Researcher: The target is a bacterial gamma-glutamylcyclotransferase, with this sequence: MKYFAYGSNMSVARLQERVPGAIPKGLFTLKGHSLKFHKVSNDGSGKCDCQFTGNCKDDVFGALFEIQEEDEAKLDRFEGYVHGYDKKTVTVSNCKDESFKAIMYFATKTDPSLQPYSWYMHHVIYGATEIGVPDDYLEFLRSVKCIDDPNTKREKRELAIYGSDTVDPIENL

The starting binder is a nanobody, numbered sequentially along its chain: QVQLVESGGGLVQAGGSLRLSCAASGFTFRAIAEAWYRQAPGKEREWVAAIITRGGTTKYADSVKGRFTISRDNAKNTVYLQMNSLKPEDTAVYYCYVFSRNPYWGQGTQVTVSA

This is the structural model for those sequences.
């Protein structure tokens, strides 16, 4: 089955901790939706939401993953399904006009005054870079106002999965 | 230019073995995921085995668990699929898949397992 990630789960390293063996399928677009950072979370911050707008000019870029059907229950637990997120089936497409049906999580509890933590935005930007979103979209993500997490232990734990890893070009092929 | 070159396909009797190879070249970014897919006549392409290189995770479709082994040689930038105890239902075109910022597909190699 297919899963469309538009937030922190675009990072393969982060998604592997939750759904081991999820296979990245690359950059896809969801039309008629807008990316927001207003999903209410238990840590007091805003998280990504893919908000339906119905406007054909609104696009969200994300990563498509191939997952097993048994992995959906793991995603439901990590996304907090029925506790601030719900899920739906969407059709996503790429620049080669390939389209797939995929599950996607969307916020059911929102507060537009919330801001994401800087470590959360690090996951989003890392994943977006990894799949090669357009430069304008990446610049948009980098411009999102974020706040420091007062829980410095949580920040260190969240970022530890990257270690010295980078999404840099291969210098010695 | 990115290239994926598959080899090792052919005709084999049921219970036999084959080793598929996928030599990768021309990538600008590190490979994040490497996989084998297969497509039988009149069927959709299906996932067989994967390596997620950032975590070293290997995963297999239930139909091939215990019979197939995916591996890689980092020095040769090559991915392998060792196929043991082959069955007629394993007959398909086998495709190498690499994700490195973009998805890339090989041309495919035919595997035919005779009864």
């Amino acid at each position: 089955m297919k899963y469309f990630a538009y937030g922190s789960n675009m990072s393969v390293a982060r998604l592997q901790e939750r759904v081991p063996g999820a296979i990245p399928k690359g950059l896809f677009t969801l039309k008629g939706h807008s990316l927001k950072f207003h999903k209410v979370s238990n840590d007091g911050s805003g998280k990504c939401d893919c908000q339906f707008t119905g406007n054909c000019k609104d696009d969200v870029f994300g990563a498509l993953f191939e997952i097993q059907e048994e992995d959906e229950a793991k995603l439901d637990r990590f996304e907090g399904y029925v506790h601030g997120y719900d899920k739906k089936t969407v059709t996503v497409s790429n620049c080669k006009d390939e389209s797939f049906k995929a599950i996607m999580y969307f916020a059911t509890k929102t507060d537009p005054s919330l801001q994401p933590y800087s470590w959360y935005m690090h996951h989003v930007i890392y994943g977006a870079t990894e799949i090669g979103v357009p430069d304008d979209y990446l610049e948009f993500l980098r411009s999102v106002k974020c706040i420091d997490d007062p829980n410095t232990k949580r920040e260190k734990r969240e970022l530890a999965i990257y270690g010295s890893d980078t999404v840099d070009p291969i210098e010695n092929l | 230019q990115v290239q994926l070159v598959e080899s090792g396909g052919g005709l084999v009797q049921a219970g036999g073995s084959l080793r598929l190879s996928c030599a990768a070249s021309g990538f600008t970014f590190r490979a994040i995921a490497e996989a084998w897919y297969r497509q039988a006549p009149g069927k959709e392409r299906e996932w067989v085995a994967a390596i997620i290189t950032r975590g070293g995770t290997t995963k297999y479709a239930d139909s091939v668990k215990g019979r197939f082994t995916i591996s890689r040689d980092n020095a040769k930038n090559t991915v392998y699929l060792q196929m043991n105890s082959l069955k007629p239902e394993d007959t398909a075109v086998y495709y190498c898949y690499v994700f490195s910022r973009n998805p890339y597909w090989g041309q495919g190699t035919q595997v035919t397992v005779s009864a």

Modeller: Every structure and binding outcome here is a prediction from a modelled interface, not a measurement.

Researcher: Is the candidate with R30->Y in CDR1 predicted to bind less well than the starting design?

Modeller: Yes, less well, so the starting design remains the incumbent. The binder's R30 only grazes target T166 and I170, yet with tyrosine the complex cannot be placed reliably. Such marginal contacts do not explain the loss.

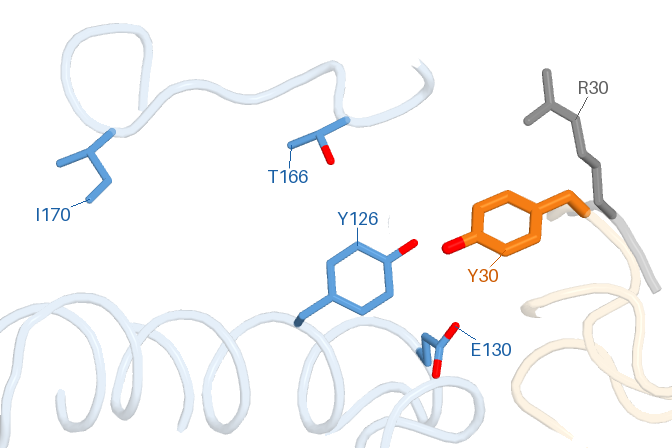
R30->Y near target T166 and I170, with the old side chain gray, the new one orange and target residues blue. The close-ups each come from a single predicted structure, whose polar contacts are dashed; a bond that most other predictions lack is treated as absent in the text.

Researcher: What does F99->I in CDR3 do to the predicted strength of the complex?

Modeller: It weakens it greatly, and we keep F99. That ring lies against target P24, K25, G26 and I131, whereas isoleucine yields no dependable binding geometry. A broad, flat side chain probably covers this patch better than a smaller, branched one.

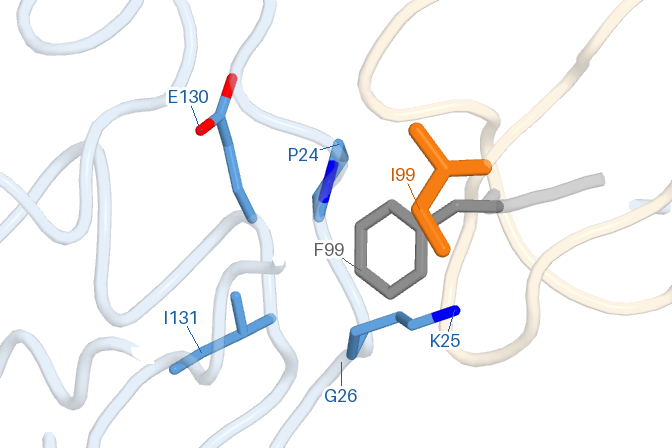
F99->I beside target P24, K25, G26 and I131.

Researcher: Does A33->L in CDR1 gain or lose predicted affinity?

Modeller: It gains affinity and becomes the incumbent. Alanine touches target P24, while leucine reaches V12 and Q16 on a helix. The binder also shifts: its W47 moves from target I23 to P20, its R54 hydrogen-bonds to the backbone of target D168, and its K59 forms a salt bridge with target E17, though its F99 leaves target I131. The gain may come from both the longer side chain and the new seating.

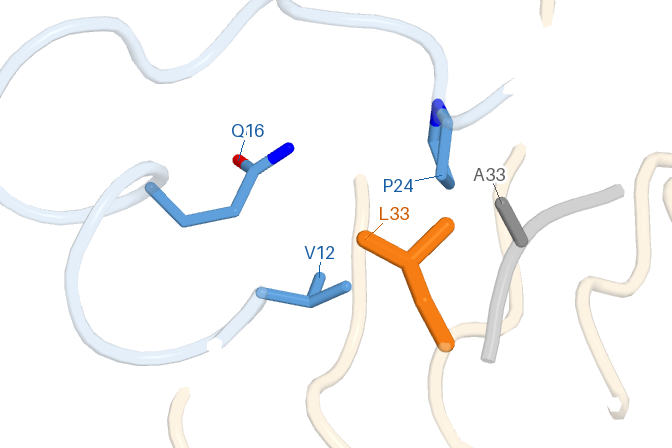
A33->L among target V12, Q16 and P24.

Researcher: After I32->V in CDR1 and I52->L in CDR2, is the binder expected to hold on more or less avidly?

Modeller: More avidly, it seems, so both carry forward. Valine keeps target V12 and E130 but gives up I170, and leucine keeps target A13 but gives up Q16. Meanwhile, the binder's R101 gains a salt bridge with target E171. These small changes in hydrophobic shape may let the loops settle better, but neither can be credited alone.

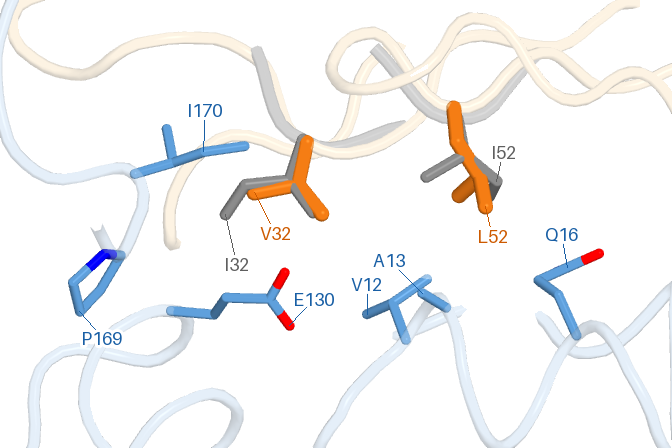
I32->V and I52->L with target V12, A13, Q16, E130 and I170.

Researcher: Does R101->K in CDR3 improve predicted binding?

Modeller: No, it is a large regression, and R101 stays. Arginine rests against target I131 and G132 and pairs with E171, while the lysine candidate has no trustworthy placement. Both are positive, so arginine's reach or flat guanidinium group probably matters beyond its charge.

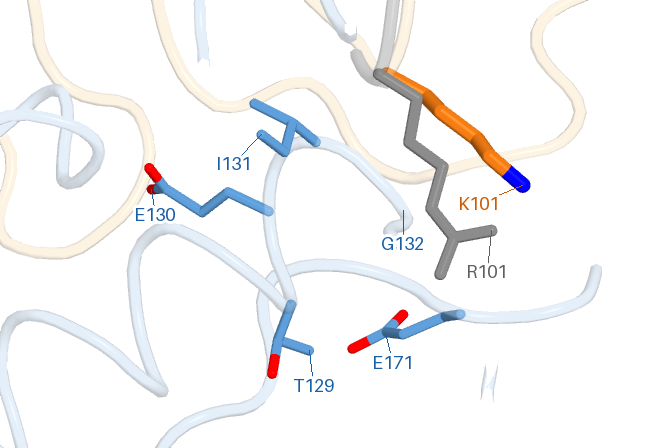
R101->K near target I131, G132 and E171.

Researcher: Is a candidate with R30->P in CDR1, plus G55->T and T58->P in CDR2, predicted to bind less well than the incumbent?

Modeller: No, it binds better in the model and takes over. Threonine meets target Y162, where glycine had no lasting contact. Neither proline holds a contact, and position 30 gives up target L173, so any benefit from them might lie in stiffening the backbone. The binder's L33 adds target P24, and its R54 bonds to the backbone of target Y162. Its R101 loses target E171, so that salt bridge looks dispensable. The substitutions share the credit.

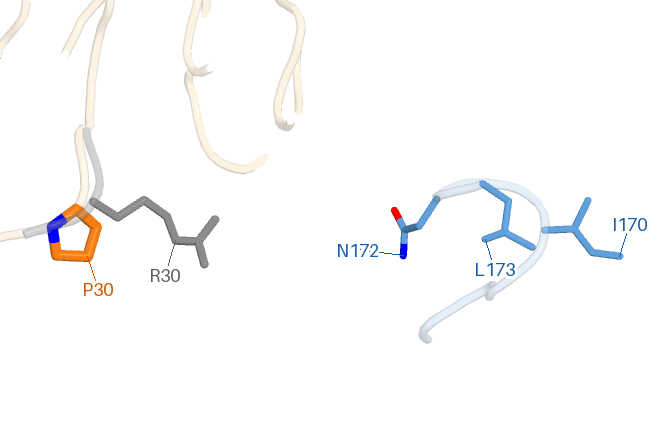
R30->P near target I170, N172 and L173.

Researcher: What do V32->F, K59->Y in CDR2 and Y97->L in CDR3 together do to the modelled strength of the complex?

Modeller: They weaken it sharply, and none is kept. In the incumbent, V32 sits against target V12 and E130, K59 pairs with target E17 and touches P20, and Y97 lies on target I23 and P24, bonding to the latter's backbone. The candidate has no reliable arrangement to inspect. Crowding at 32 or the lost charge at 59 could be responsible, but the effects cannot be separated.

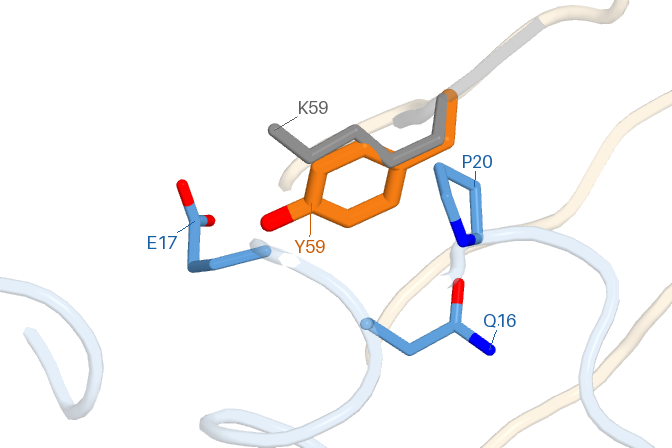
K59->Y laid onto the earlier design's pose, beside target Q16, E17 and P20.

Researcher: Does L33->Y with T55->P gain or lose predicted affinity?

Modeller: It loses affinity, so the incumbent stands. Tyrosine keeps leucine's contacts with target V12, Q16 and P24 and adds a hydrogen bond to Q16. Proline keeps target Y162 and adds I161. Other binder residues gain contacts too, although R101 slips off target I131. The contacts do not readily explain this result: a busier interface need not be a better one.

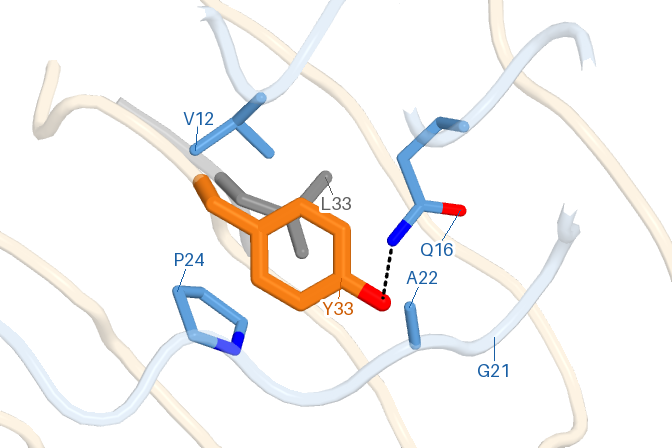
L33->Y among target V12, Q16 and P24.

Researcher: After L33->F, K59->R and R101->S, is binding expected to be more or less avid?

Modeller: Much less avid, it seems, and all are discarded. No convincing complex emerges, so I cannot say what replaces L33's fit against target V12, Q16 and P24, or K59's pairing with target E17. Serine is probably too short to cover target I131 and G132 as R101 does, which makes it a suspect, though not an isolated cause.

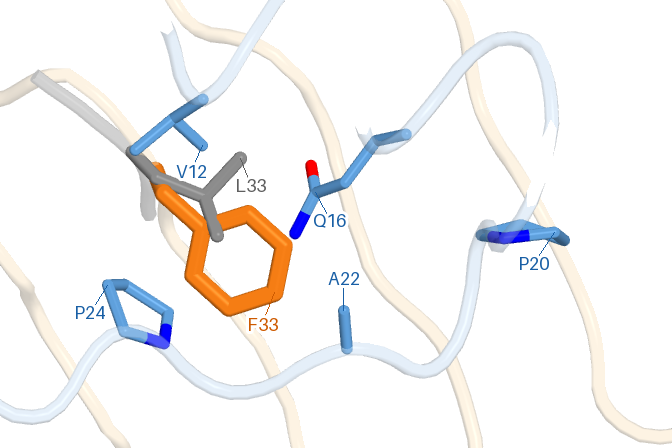
L33->F near target V12, Q16 and P24.

Researcher: Does L33->R with N102->D in CDR3 improve predicted binding?

Modeller: Yes, and this becomes the incumbent. Arginine retains target V12 and trades leucine's contacts with Q16 and P24 for hydrogen bonds to the backbone of P20 and A22. Its long stem and polar tip seem suited to a hydrophobic spot bordered by exposed carbonyls. Aspartate turns asparagine's faint contact with target K96 into a salt bridge. The binder's framework Y37 also bonds to the backbone of target G21, and its L52 reaches target Q16. Either substitution, or both, could drive the gain.

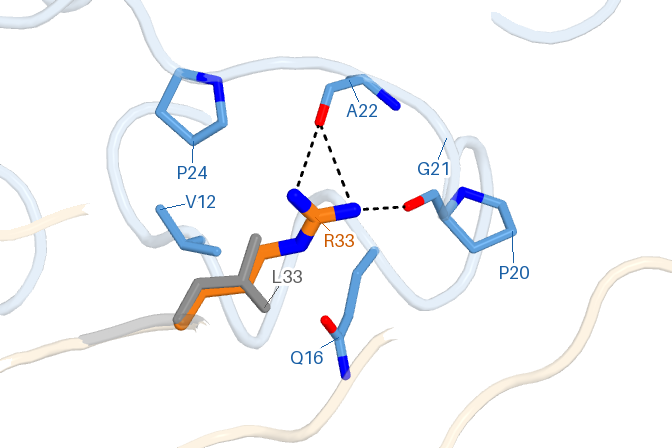
L33->R among target V12, Q16, P20, A22 and P24.

Researcher: Is the K59->E candidate predicted to bind less well than the incumbent?

Modeller: Yes, far less well, so K59 stays. Glutamate still touches target Q16 and P20, but the salt bridge with E17 disappears, as does the bond from binder Y37 to target G21. Replacing an attraction with a negative charge near another is the likely cause.

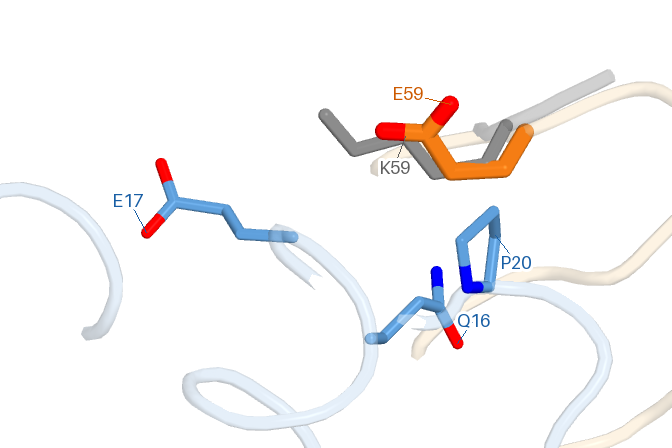
K59->E beside target Q16, E17 and P20.

Researcher: What do R54->I and T55->R in CDR2 do to the computed strength of the complex?

Modeller: They weaken it greatly, and both are dropped. R54 hydrogen-bonds to target Y126 and the backbone of Y162, and forms a salt bridge with D165. Isoleucine merely leans on Y162. The new R55 trades threonine's contact with target Y162 for I161 and a salt bridge with E17, while binder K59 loses target P20. Moving the charge along the loop apparently cannot replace R54's polar network, though R55 may do harm of its own.

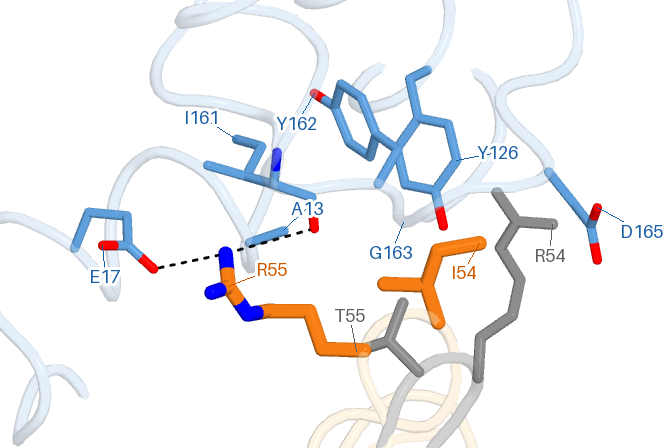
R54->I and T55->R with target E17, Y126, I161, Y162 and D165.

Researcher: Does V32->F with R101->N gain or lose predicted affinity?

Modeller: It loses a great deal, leaving the incumbent in place. The model cannot settle on a bound position. Phenylalanine may be too bulky for valine's place against target V12 and E130, and asparagine too short for arginine's place on target I131 and G132. Neither is tried alone.

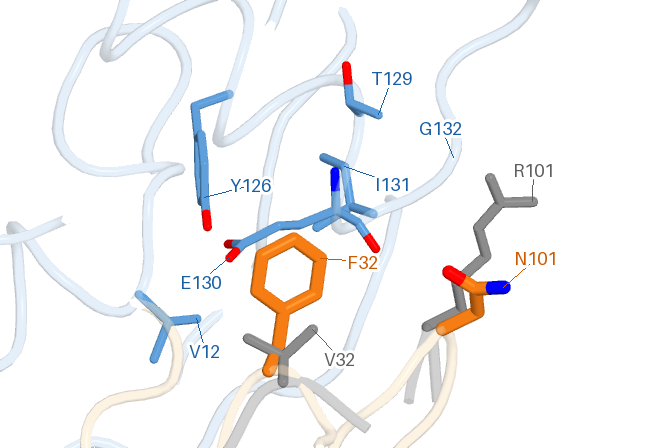
V32->F and R101->N laid onto the earlier design's pose, near target V12, E130, I131 and G132.

Researcher: After Y97->L alone, is the binder expected to hold on more or less avidly?

Modeller: More avidly, it seems, and L97 is adopted. Tyrosine lies against target I23 and P24 and bonds to the P24 backbone, while leucine only brushes both. The binder's R33 also loses its bond to target A22. These losses do not explain a gain, though a smaller side chain might relieve crowding. The result suggests that Y97->L was not the main problem in its earlier combination, although the background differs.

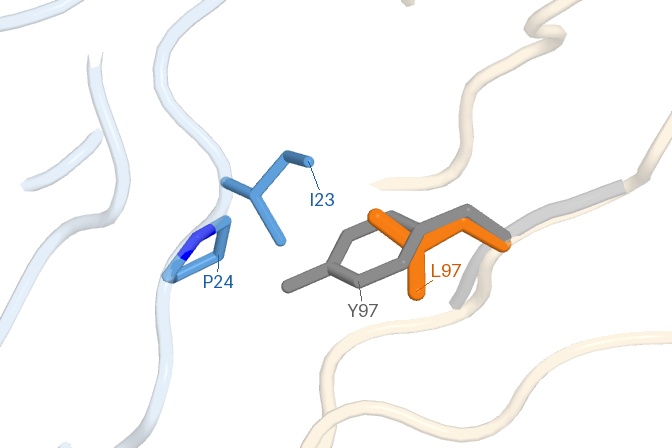
Y97->L beside target I23 and P24.

Researcher: Do R33->Y, L97->Y and R101->Q together improve predicted binding?

Modeller: No, they bring a large regression and are not kept. Y33 touches target V12, Q16 and P24 but lacks arginine's hydrogen bonds to Q16 and the P20 backbone. Y97 restores the bond to target P24, and Q101 keeps target I131 but loses G132. Binder Y37, L52 and F99 also lose their contacts with target G21, Q16 and V12, respectively. Each substitution may contribute.

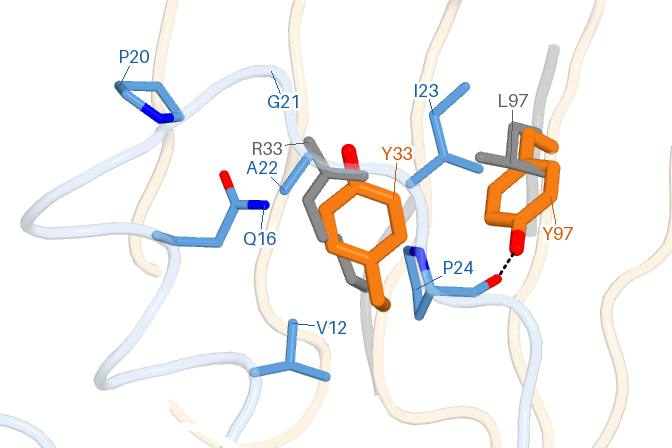
R33->Y and L97->Y with target V12, Q16, P20, I23 and P24.

Researcher: Which design comes out best overall?

Modeller: The incumbent established by Y97->L, which has a confidently modelled interface and is predicted to bind far better than the start. It carries R30->P, I32->V, A33->R, I52->L, G55->T, T58->P, Y97->L and N102->D.

Its sequence is: QVQLVESGGGLVQAGGSLRLSCAASGFTFPAVREAWYRQAPGKEREWVAAILTRTGTPKYADSVKGRFTISRDNAKNTVYLQMNSLKPEDTAVYYCLVFSRDPYWGQGTQVTVSA

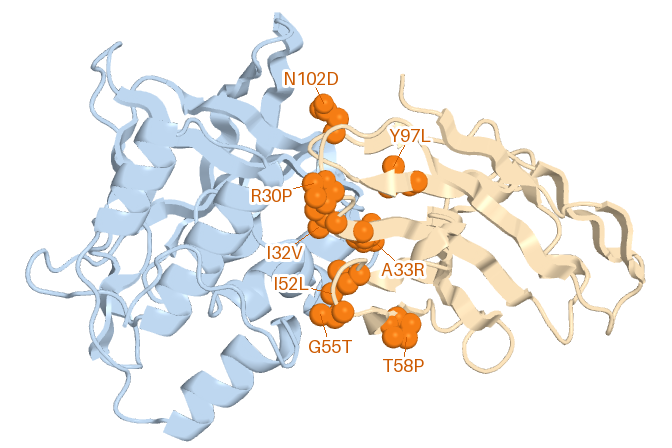
The whole final complex, with the target pale blue, the binder pale orange and side chains that differ from the start as orange spheres.

Researcher: What does this target want from a binder?

Modeller: The predictions favor hydrophobic cover for target V12, A13 and the stretch from P20 to G26. The binder supplies it with compact V32 and L52, the ring of F99, and framework Y37, W47 and W105. Around that, they favor long, positive binder side chains: R33 bonding to target Q16 and the P20 backbone, K59 facing target E17, R54 facing target D165, and R101 against target I131 and G132. Acidic D102 complements target K96, and T55 meets target Y162. The support for several of these comes only from combined substitutions or modelled contacts.

On the binder, the predictions argue most directly against isoleucine at 99, glutamate at 59, lysine at 101 and tyrosine at 30, and they prefer leucine to tyrosine at 97. Every candidate that replaces R101, or puts an aromatic ring at 32 or 33, fares worse, though those rings never appear alone. Overall, they favor well-fitted shapes and matched charges over simply adding contacts.